Nanobody mutations against a bacterial nucleotidyltransferase

The target is a bacterial nucleotidyltransferase, or one domain of it: MNAFDPLQILQVLDKHKVRFVVIGGIAGRLWGSTTVTNDLDICYARDRQNLEALATALRELKVKLRGADRDLQFIADARTLKMGDCFTFTTIAGNLECLGTPVGSGGYEALARTATRMDVGGVTILVASIEDLIQMKRAAGRPKDLIEVEVLAAVREELEGR

The starting nanobody, numbered sequentially rather than by an antibody scheme, is: QVQLVESGGGVVQPGRSLRLSCAASGFSIIGLDMGWYRQAPGKQRELVAYIIVVLNLARYADSVKGRFTISRDNSKNTMYLQMNSLKPEDTAVYYCARFFPPLEVADYWGQGTQVTVSS

In silico complex, binder last:
Amino acid sequence: MNAFDPLQILQVLDKHKVRFVVIGGIAGRLWGSTTVTNDLDICYARDRQNLEALATALRELKVKLRGADRDLQFIADARTLKMGDCFTFTTIAGNLECLGTPVGSGGYEALARTATRMDVGGVTILVASIEDLIQMKRAAGRPKDLIEVEVLAAVREELEGR
Amino acid sequence: QVQLVESGGGVVQPGRSLRLSCAASGFSIIGLDMGWYRQAPGKQRELVAYIIVVLNLARYADSVKGRFTISRDNSKNTMYLQMNSLKPEDTAVYYCARFFPPLEVADYWGQGTQVTVSS
Repeated sequence: MNAFDPLQILQVLDKHKVRFVVIGGIAGRLWGSTTVTNDLDICYARDRQNLEALATALRELKVKLRGADRDLQFIADARTLKMGDCFTFTTIAGNLECLGTPVGSGGYEALARTATRMDVGGVTILVASIEDLIQMKRAAGRPKDLIEVEVLAAVREELEGR
Repeated sequence: QVQLVESGGGVVQPGRSLRLSCAASGFSIIGLDMGWYRQAPGKQRELVAYIIVVLNLARYADSVKGRFTISRDNSKNTMYLQMNSLKPEDTAVYYCARFFPPLEVADYWGQGTQVTVSS
């Protein structure tokens, strides 16, 4: 059983033309962090067109809210996504966290402006810059986040010294 | 300190196979993205194949797709490049390195292993 397949999640998001930036642990791993991560985190654009695209992708991924009672149904539609800002899901391909405005970020438009485009498995994704990842980790401020700031700073230094 | 050592090169006839090894010491390859590069005489070093671990994805240069396969054995702290159907154009020094996918840059170069494909 494949419990976590982030490429499959990315492929479904791209198939439905969702505008998003990859953040969090997966983005850190793509830059060179070795910190273990078990979910995909994205920042999504909040315009109506994108919320409708995201809702369609989430329905294909058969999402459920993590930690919710088994009788609670999440209705994946643009209205529900507009009313919230942070959604933590399980999907058929593992855990997915969707954030409208991640703490320490300027939201999708700001993250996208400095993101790096990366072609993976037939899809193109935006990966948050190391600088933006560091800022989001600092704003989160938990001990594990501050440790990851140091890991990311070391990766940044390595890449700059090339 | 950290070290990558390539081996498995040699002189072979066209159409034959070689398997290159990249043994890591002083650090673990578990969780790290790794790549194979080559440099033919008079040419720039080029990326041949790489692994993006967190996506479980291997990528290849168009010139080697279908002929080369990258793999790893974490228990031996070793990465491999299986090279089938070798052509004279594959003649080069082959290097392994730590790879950074967003920028397609590398670090921790080994000394390289020579592969020569000729009659």

All structures and all verdicts on binding here come from computation, not from experiment.

Step 1. What does p.Asp107Ser, in the binder's CDR3 loop, do to the starting design?

Result: The variant ranks far better and becomes the current lead. Asp107 holds a negative charge close to the target's Glu158, whereas serine rests against that glutamate and hydrogen bonds to it. Trading repulsion for a polar bond probably explains the gain. Binder Leu55 also picks up a contact with target Leu7.

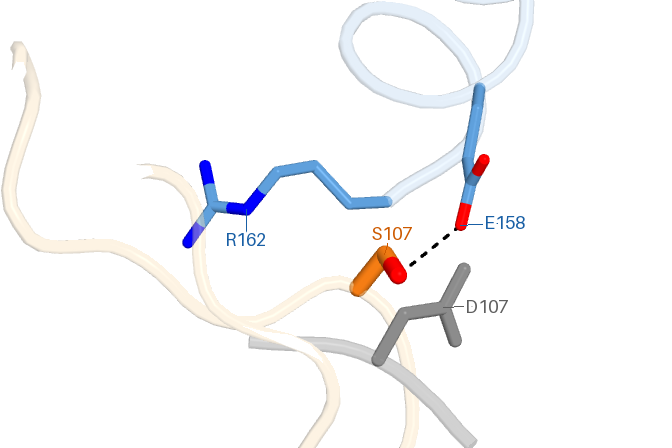
The p.Asp107Ser site, with the old side chain in gray, the new one in orange and target Glu158 and Arg162 in blue. The close-ups each come from a single predicted structure, whose polar contacts are dashed; a bond that most other predictions lack is treated as absent in the text.

Step 2. How do p.Gly31Ser in CDR1 and p.Arg59Leu in CDR2 fare together?

Result: They rank far worse and are dropped. In the current lead, the Gly31 backbone hydrogen bonds to target Arg29, while Arg59 forms a salt bridge with target Asp119 and bonds to its backbone. Leucine can do neither of arginine's jobs, a plausible cost, but the variant cannot be placed reliably and either mutation could be responsible.

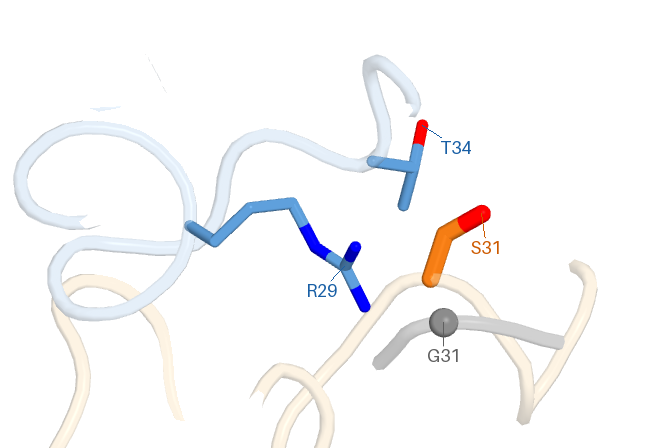
The p.Gly31Ser mutation, laid onto the earlier pose, with target Arg29 and Thr34.

Step 3. What follows from p.Leu32Gly in CDR1 plus p.Tyr108Trp in CDR3?

Result: The pair is predicted to be very harmful, so the current lead stays. Binder Leu32 lies against target Thr34, and Tyr108 only grazes target Glu158. Glycine may loosen its loop and tryptophan adds bulk, but with no dependable model of the new complex, the cause stays open.

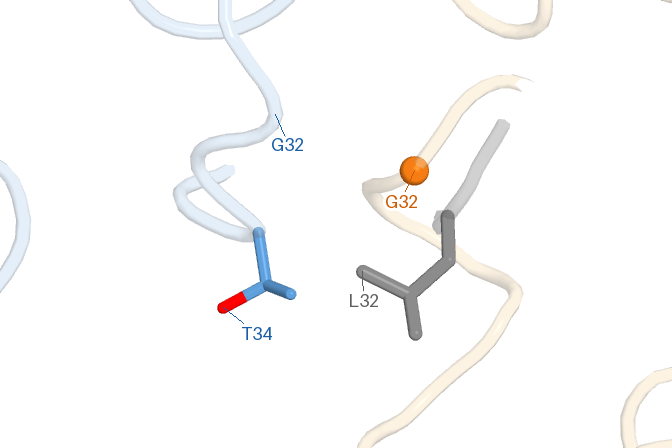
The p.Leu32Gly site beside target Gly32 and Thr34.

Step 4. Where does p.Leu57Val in CDR2, combined with p.Leu103Phe in CDR3, rank?

Result: It ranks far worse, and both leucines are retained. Leu57 touches target Leu7, Val120 and Gly121, and Leu103 meets target Trp31. The variant's position on the target is uncertain. Both replacements are hydrophobic, which suggests that length or shape matters at one or both sites.

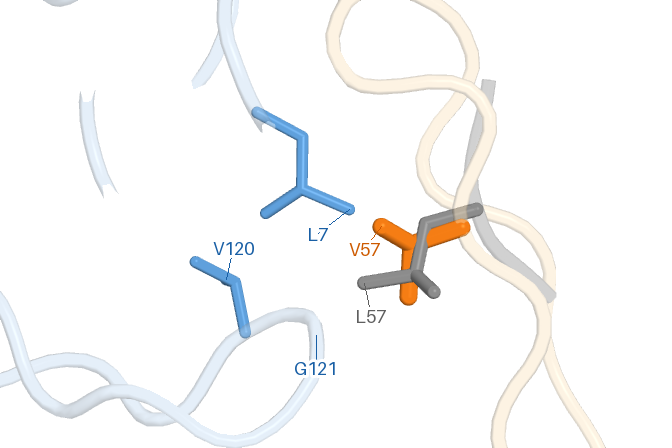
The p.Leu57Val site with target Leu7, Val120 and Gly121.

Step 5. What is the effect of an aromatic ring in CDR3, through p.Ser107Phe?

Result: This mutation ranks worse, and serine stays. Phenylalanine spreads over target Glu158, Leu159 and Arg162 but gives up serine's hydrogen bond to Glu158. Binder Tyr108 gains a bond to that glutamate, while Phe100 loses touch with it and Leu55 leaves target Leu7. The wider contact apparently does not repay these losses.

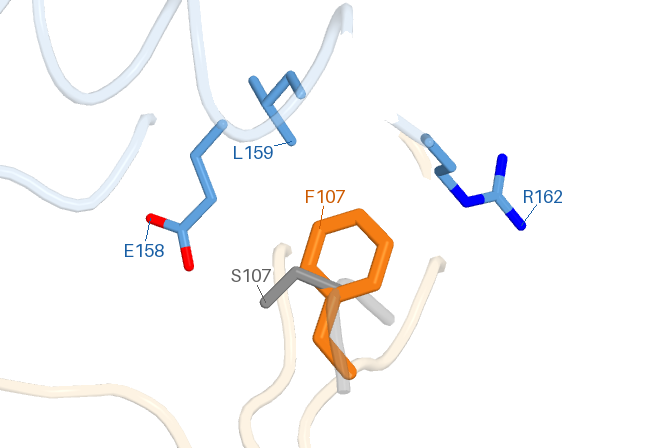
The p.Ser107Phe site with target Glu158, Leu159 and Arg162.

Step 6. How does CDR1 respond to p.Leu32Tyr?

Result: The change is predicted to be very harmful and is set aside. Leucine sits against target Thr34, while the tyrosine variant yields no trustworthy arrangement of the two proteins. The large ring may not fit here, though there are no new contacts to confirm that.

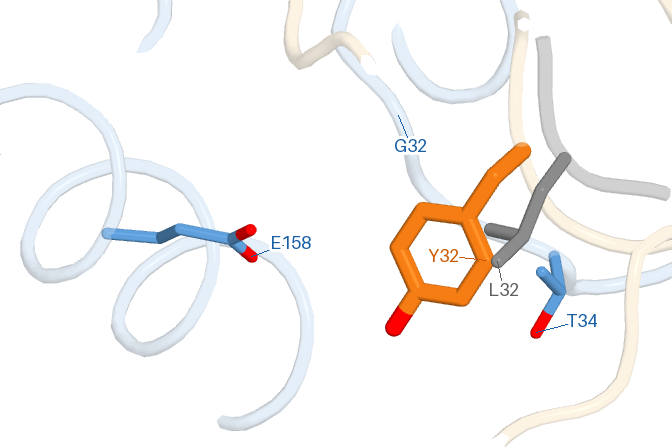
The p.Leu32Tyr mutation, overlaid on the earlier pose, with target Gly32, Thr34 and Glu158.

Step 7. What happens when p.Leu55Asp brings a charge into CDR2?

Result: The design ranks far worse, leaving the current lead in place. Leu55 nestles among target Pro6, Leu7, Leu30 and Val120, all nonpolar. No reliable pose emerges with aspartate, probably because a carboxylate would have to shed water in this patch without finding a polar partner.

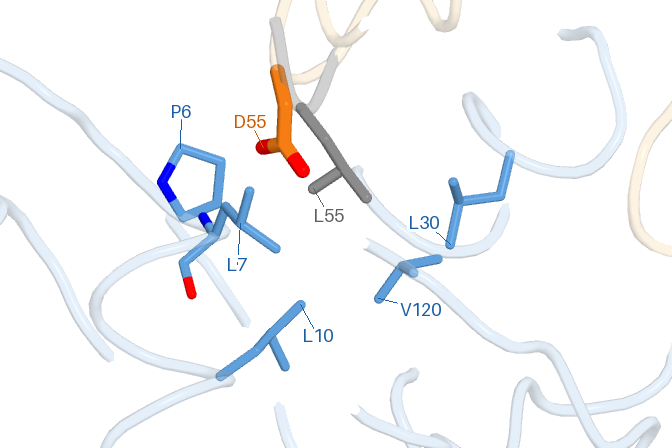
The p.Leu55Asp mutation, laid onto the earlier pose, among target Pro6, Leu7, Leu10, Leu30 and Val120.

Step 8. How does p.Ser107Val, in CDR3, compare with the current lead?

Result: It is predicted to be harmful and is not kept. Like phenylalanine, valine touches target Glu158, Leu159 and Arg162 without serine's hydrogen bond, and binder Leu55 again loses target Leu7. Two nonpolar residues of very different size both fall short, suggesting that serine's hydroxyl matters.

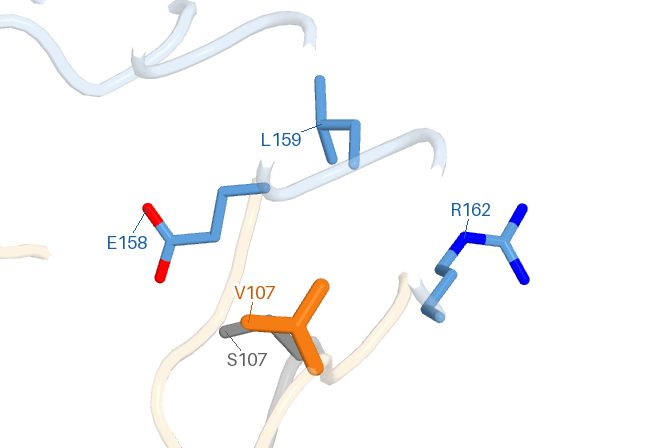
The p.Ser107Val site with target Glu158, Leu159 and Arg162.

Step 9. What comes of p.Phe100Leu in CDR3?

Result: Leucine ranks far worse, so Phe100 remains. The ring lies against target Val155, Glu158 and Leu159, and the variant has no well-defined placement. Leucine preserves the nonpolar character, so the missing feature may be the flat aromatic shape.

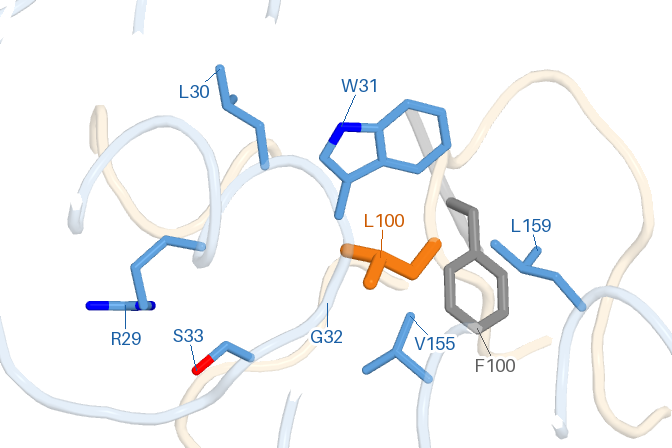
The p.Phe100Leu mutation, superimposed on the earlier pose, with target residues including Trp31, Gly32, Val155 and Leu159.

Step 10. What do p.Gly31Asn in CDR1 and p.Pro102Val in CDR3 do together?

Result: The pair ranks better, and both join the current lead. Asn31 keeps the backbone bond to target Arg29, settles against Arg29 and Thr34, and hydrogen bonds to the Thr34 backbone. Val102 retains target Leu30 and Trp31, exchanges Met118 for Thr116, and forms a backbone-to-backbone bond with Leu30, plausibly through the amide hydrogen that proline lacks.

Elsewhere, binder Phe100 gains target Gly32 and Pro101 gains target Leu30. Binder Val54 loses target Leu30, Leu55 loses target Leu7, and Arg98 loses its salt bridge to target Glu158. The new bonds may outweigh these losses, but neither mutation can be credited alone.

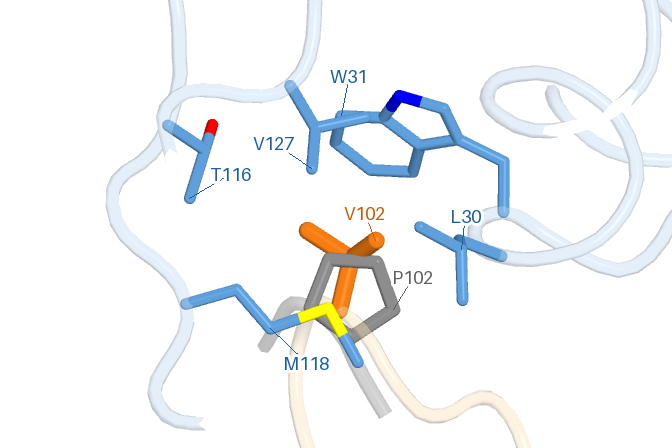
The p.Pro102Val site with target Leu30, Trp31, Thr116, Met118 and Val127.

Step 11. How does the binder fare with p.Leu32Ile in CDR1 and p.Phe100His in CDR3?

Result: It ranks about the same, and neither mutation is adopted. Isoleucine keeps the contact with target Thr34. Histidine holds on to target Leu159, gives up Gly32, Val155 and Glu158, and hydrogen bonds to the Trp31 backbone. Binder Pro101 and Ser107 gain contacts with target Met118 and Glu158 respectively, while Asn31 loses its backbone bond to target Arg29. This fits a preference for a flat ring at binder position 100, although the two mutations could offset each other.

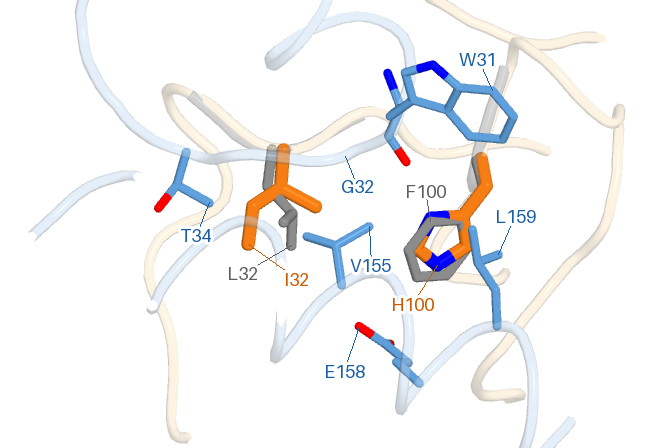
The p.Phe100His and p.Leu32Ile sites with target Trp31, Gly32, Thr34, Val155, Glu158 and Leu159.

Step 12. What does a larger CDR3 side chain do in p.Val105Trp?

Result: It is predicted to be harmless, with no clear gain, so valine stays. Val105 touches target Arg162, and tryptophan extends to Glu158 and Leu159 as well. There seems to be room for bulk here, but the contacts do not explain why the added surface earns nothing.

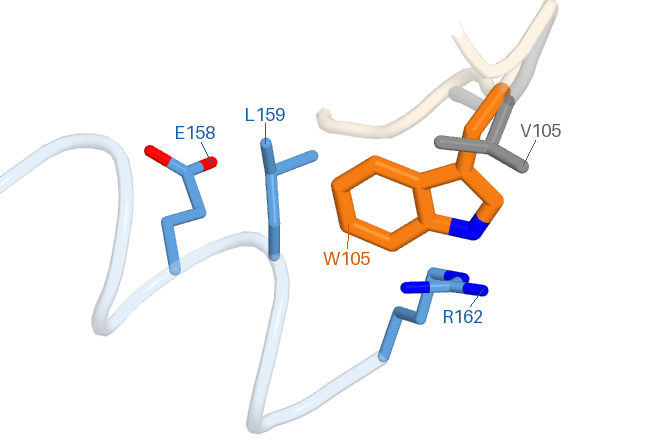
The p.Val105Trp site with target Glu158, Leu159 and Arg162.

Step 13. Where do p.Pro101Leu and p.Tyr108Asn, both in CDR3, leave the design?

Result: It ranks far worse, and both are discarded. Residue 101 shifts from target Leu30 to Met118, and Asn108 only brushes target Glu158, where tyrosine has no consistent contact. Binder Val102 gains target Met118 but loses its backbone bond to Leu30, and Phe100 loses target Val155. Proline may shape the loop for that bond, though this step does not isolate its role.

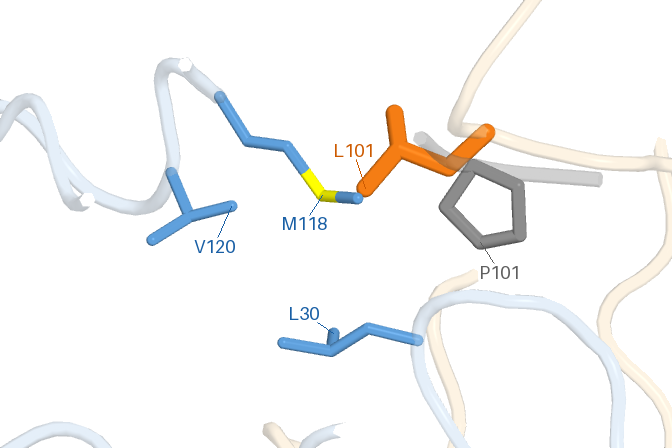
The p.Pro101Leu site with target Leu30, Met118 and Val120.

Step 14. What is the outcome of p.Leu32Asn in CDR1 with p.Pro101Asp in CDR3?

Result: The combination is predicted to be very harmful and is not carried forward. In the current lead, Leu32 meets target Thr34 and Pro101 meets target Leu30. The variant cannot be positioned with confidence. Replacing a rigid, nonpolar ring with a charge could be costly, but the asparagine may also contribute.

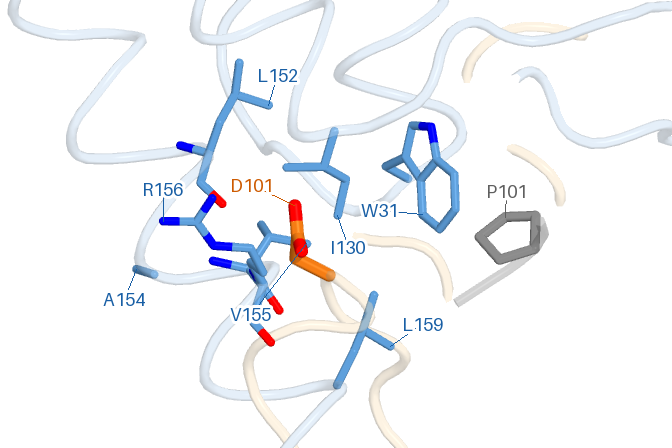
The p.Pro101Asp mutation, laid onto the earlier pose, with target residues including Trp31, Val155, Arg156 and Leu159.

Step 15. How does p.Leu32Ala, in CDR1, affect the ranking?

Result: Alanine is predicted to be helpful and enters the current lead. It only skims target Thr34, which leucine presses against, and binder Phe100 loses target Val155. These thinner contacts do not explain the gain. A small side chain may simply let the neighboring loops settle more comfortably.

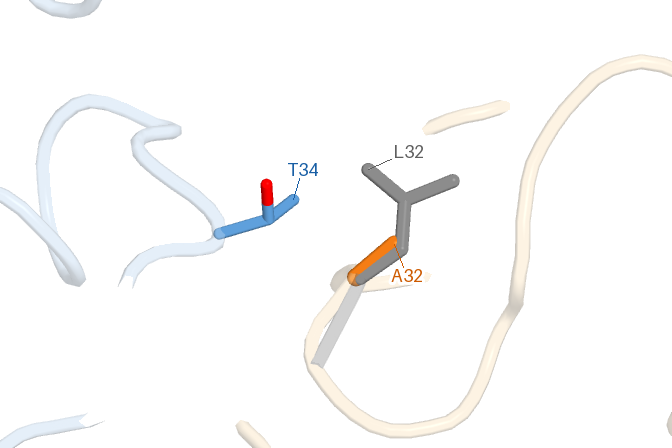
The p.Leu32Ala site beside target Thr34.

Step 16. What does one more carbon in CDR2 do, through p.Val54Ile?

Result: The variant ranks about level with the current lead, which keeps valine. Both side chains lie against target Ile26 and Arg29, and isoleucine also reaches Thr37. The site appears to accept either branched, nonpolar residue.

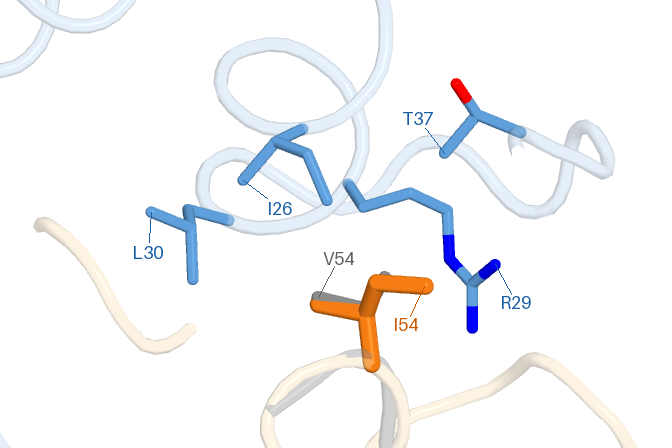
The p.Val54Ile site with target Ile26, Arg29, Leu30 and Thr37.

Step 17. How does CDR3 take p.Pro101Val?

Result: This mutation ranks worse, so proline stays. Valine keeps target Leu30 and adds Met118, while binder Val54 and Ser107 gain contacts with target Leu30 and Glu158 respectively. However, Val102 loses its backbone bond to target Leu30, and Tyr108 loses the hydrogen bond and contact it makes with target Glu158 in the current lead. The Val102 bond also disappears in step 13, supporting the inference that proline holds the loop in shape.

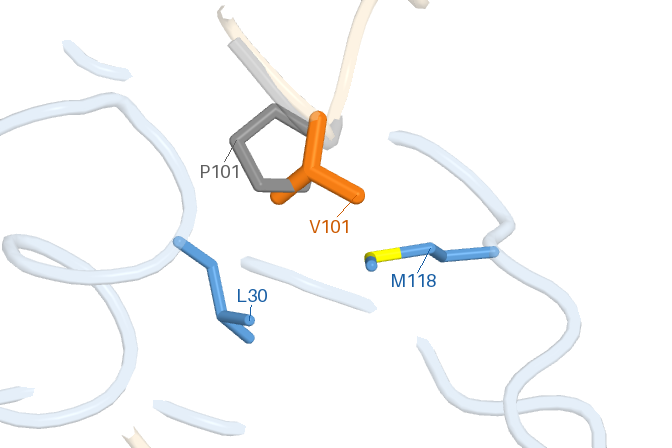
The p.Pro101Val site with target Leu30 and Met118.

The best design overall comes from step 15 and carries p.Gly31Asn, p.Leu32Ala, p.Pro102Val and p.Asp107Ser. It ranks far better than the start, and its interface is predicted with confidence.

Its sequence is: QVQLVESGGGVVQPGRSLRLSCAASGFSIINADMGWYRQAPGKQRELVAYIIVVLNLARYADSVKGRFTISRDNSKNTMYLQMNSLKPEDTAVYYCARFFPVLEVASYWGQGTQVTVSS

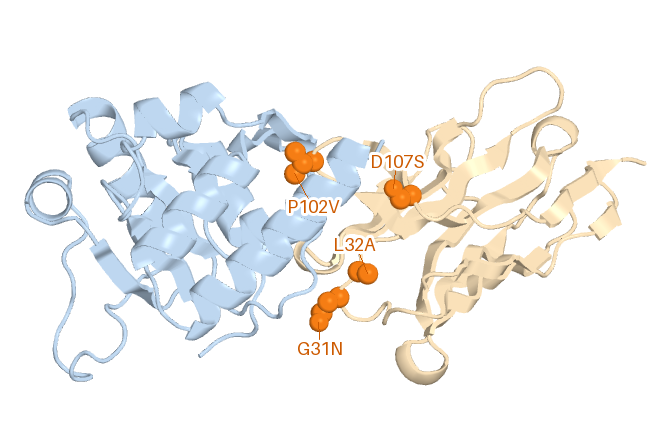
The whole final complex, with the target in pale blue, the binder in pale orange and side chains that differ from the start as orange spheres.

Against this target, the predictions favor nonpolar contacts supported by well-placed hydrogen bonds. In CDR2, Leu55 and Leu57 cover the patch formed by target Pro6, Leu30 and Val120, valine or isoleucine at 54 meets target Ile26 and Arg29, and Arg59 bonds to the backbone of target Asp119. In CDR3, they favor a flat ring at 100 beside target Leu159, proline at 101, and a small, neutral hydrogen-bonding residue at 107 facing target Glu158. Leu103 rests on target Trp31, and position 105 tolerates extra bulk. Asn31 and Val102 are favored as a pair, bonding to target Arg29 and the Leu30 backbone respectively, and alanine is the best residue tried at binder position 32.

The predictions argue against acidic residues at binder positions 55 and 107, nonpolar replacements for Ser107, tyrosine at 32, leucine at 100 and giving up Pro101. Changes to Leu57, Arg59, Leu103 and Tyr108 call for caution, though they are tested only in pairs. Extra contact alone is a poor guide to predicted binding here, especially when it costs a hydrogen bond to target Leu30 or Glu158.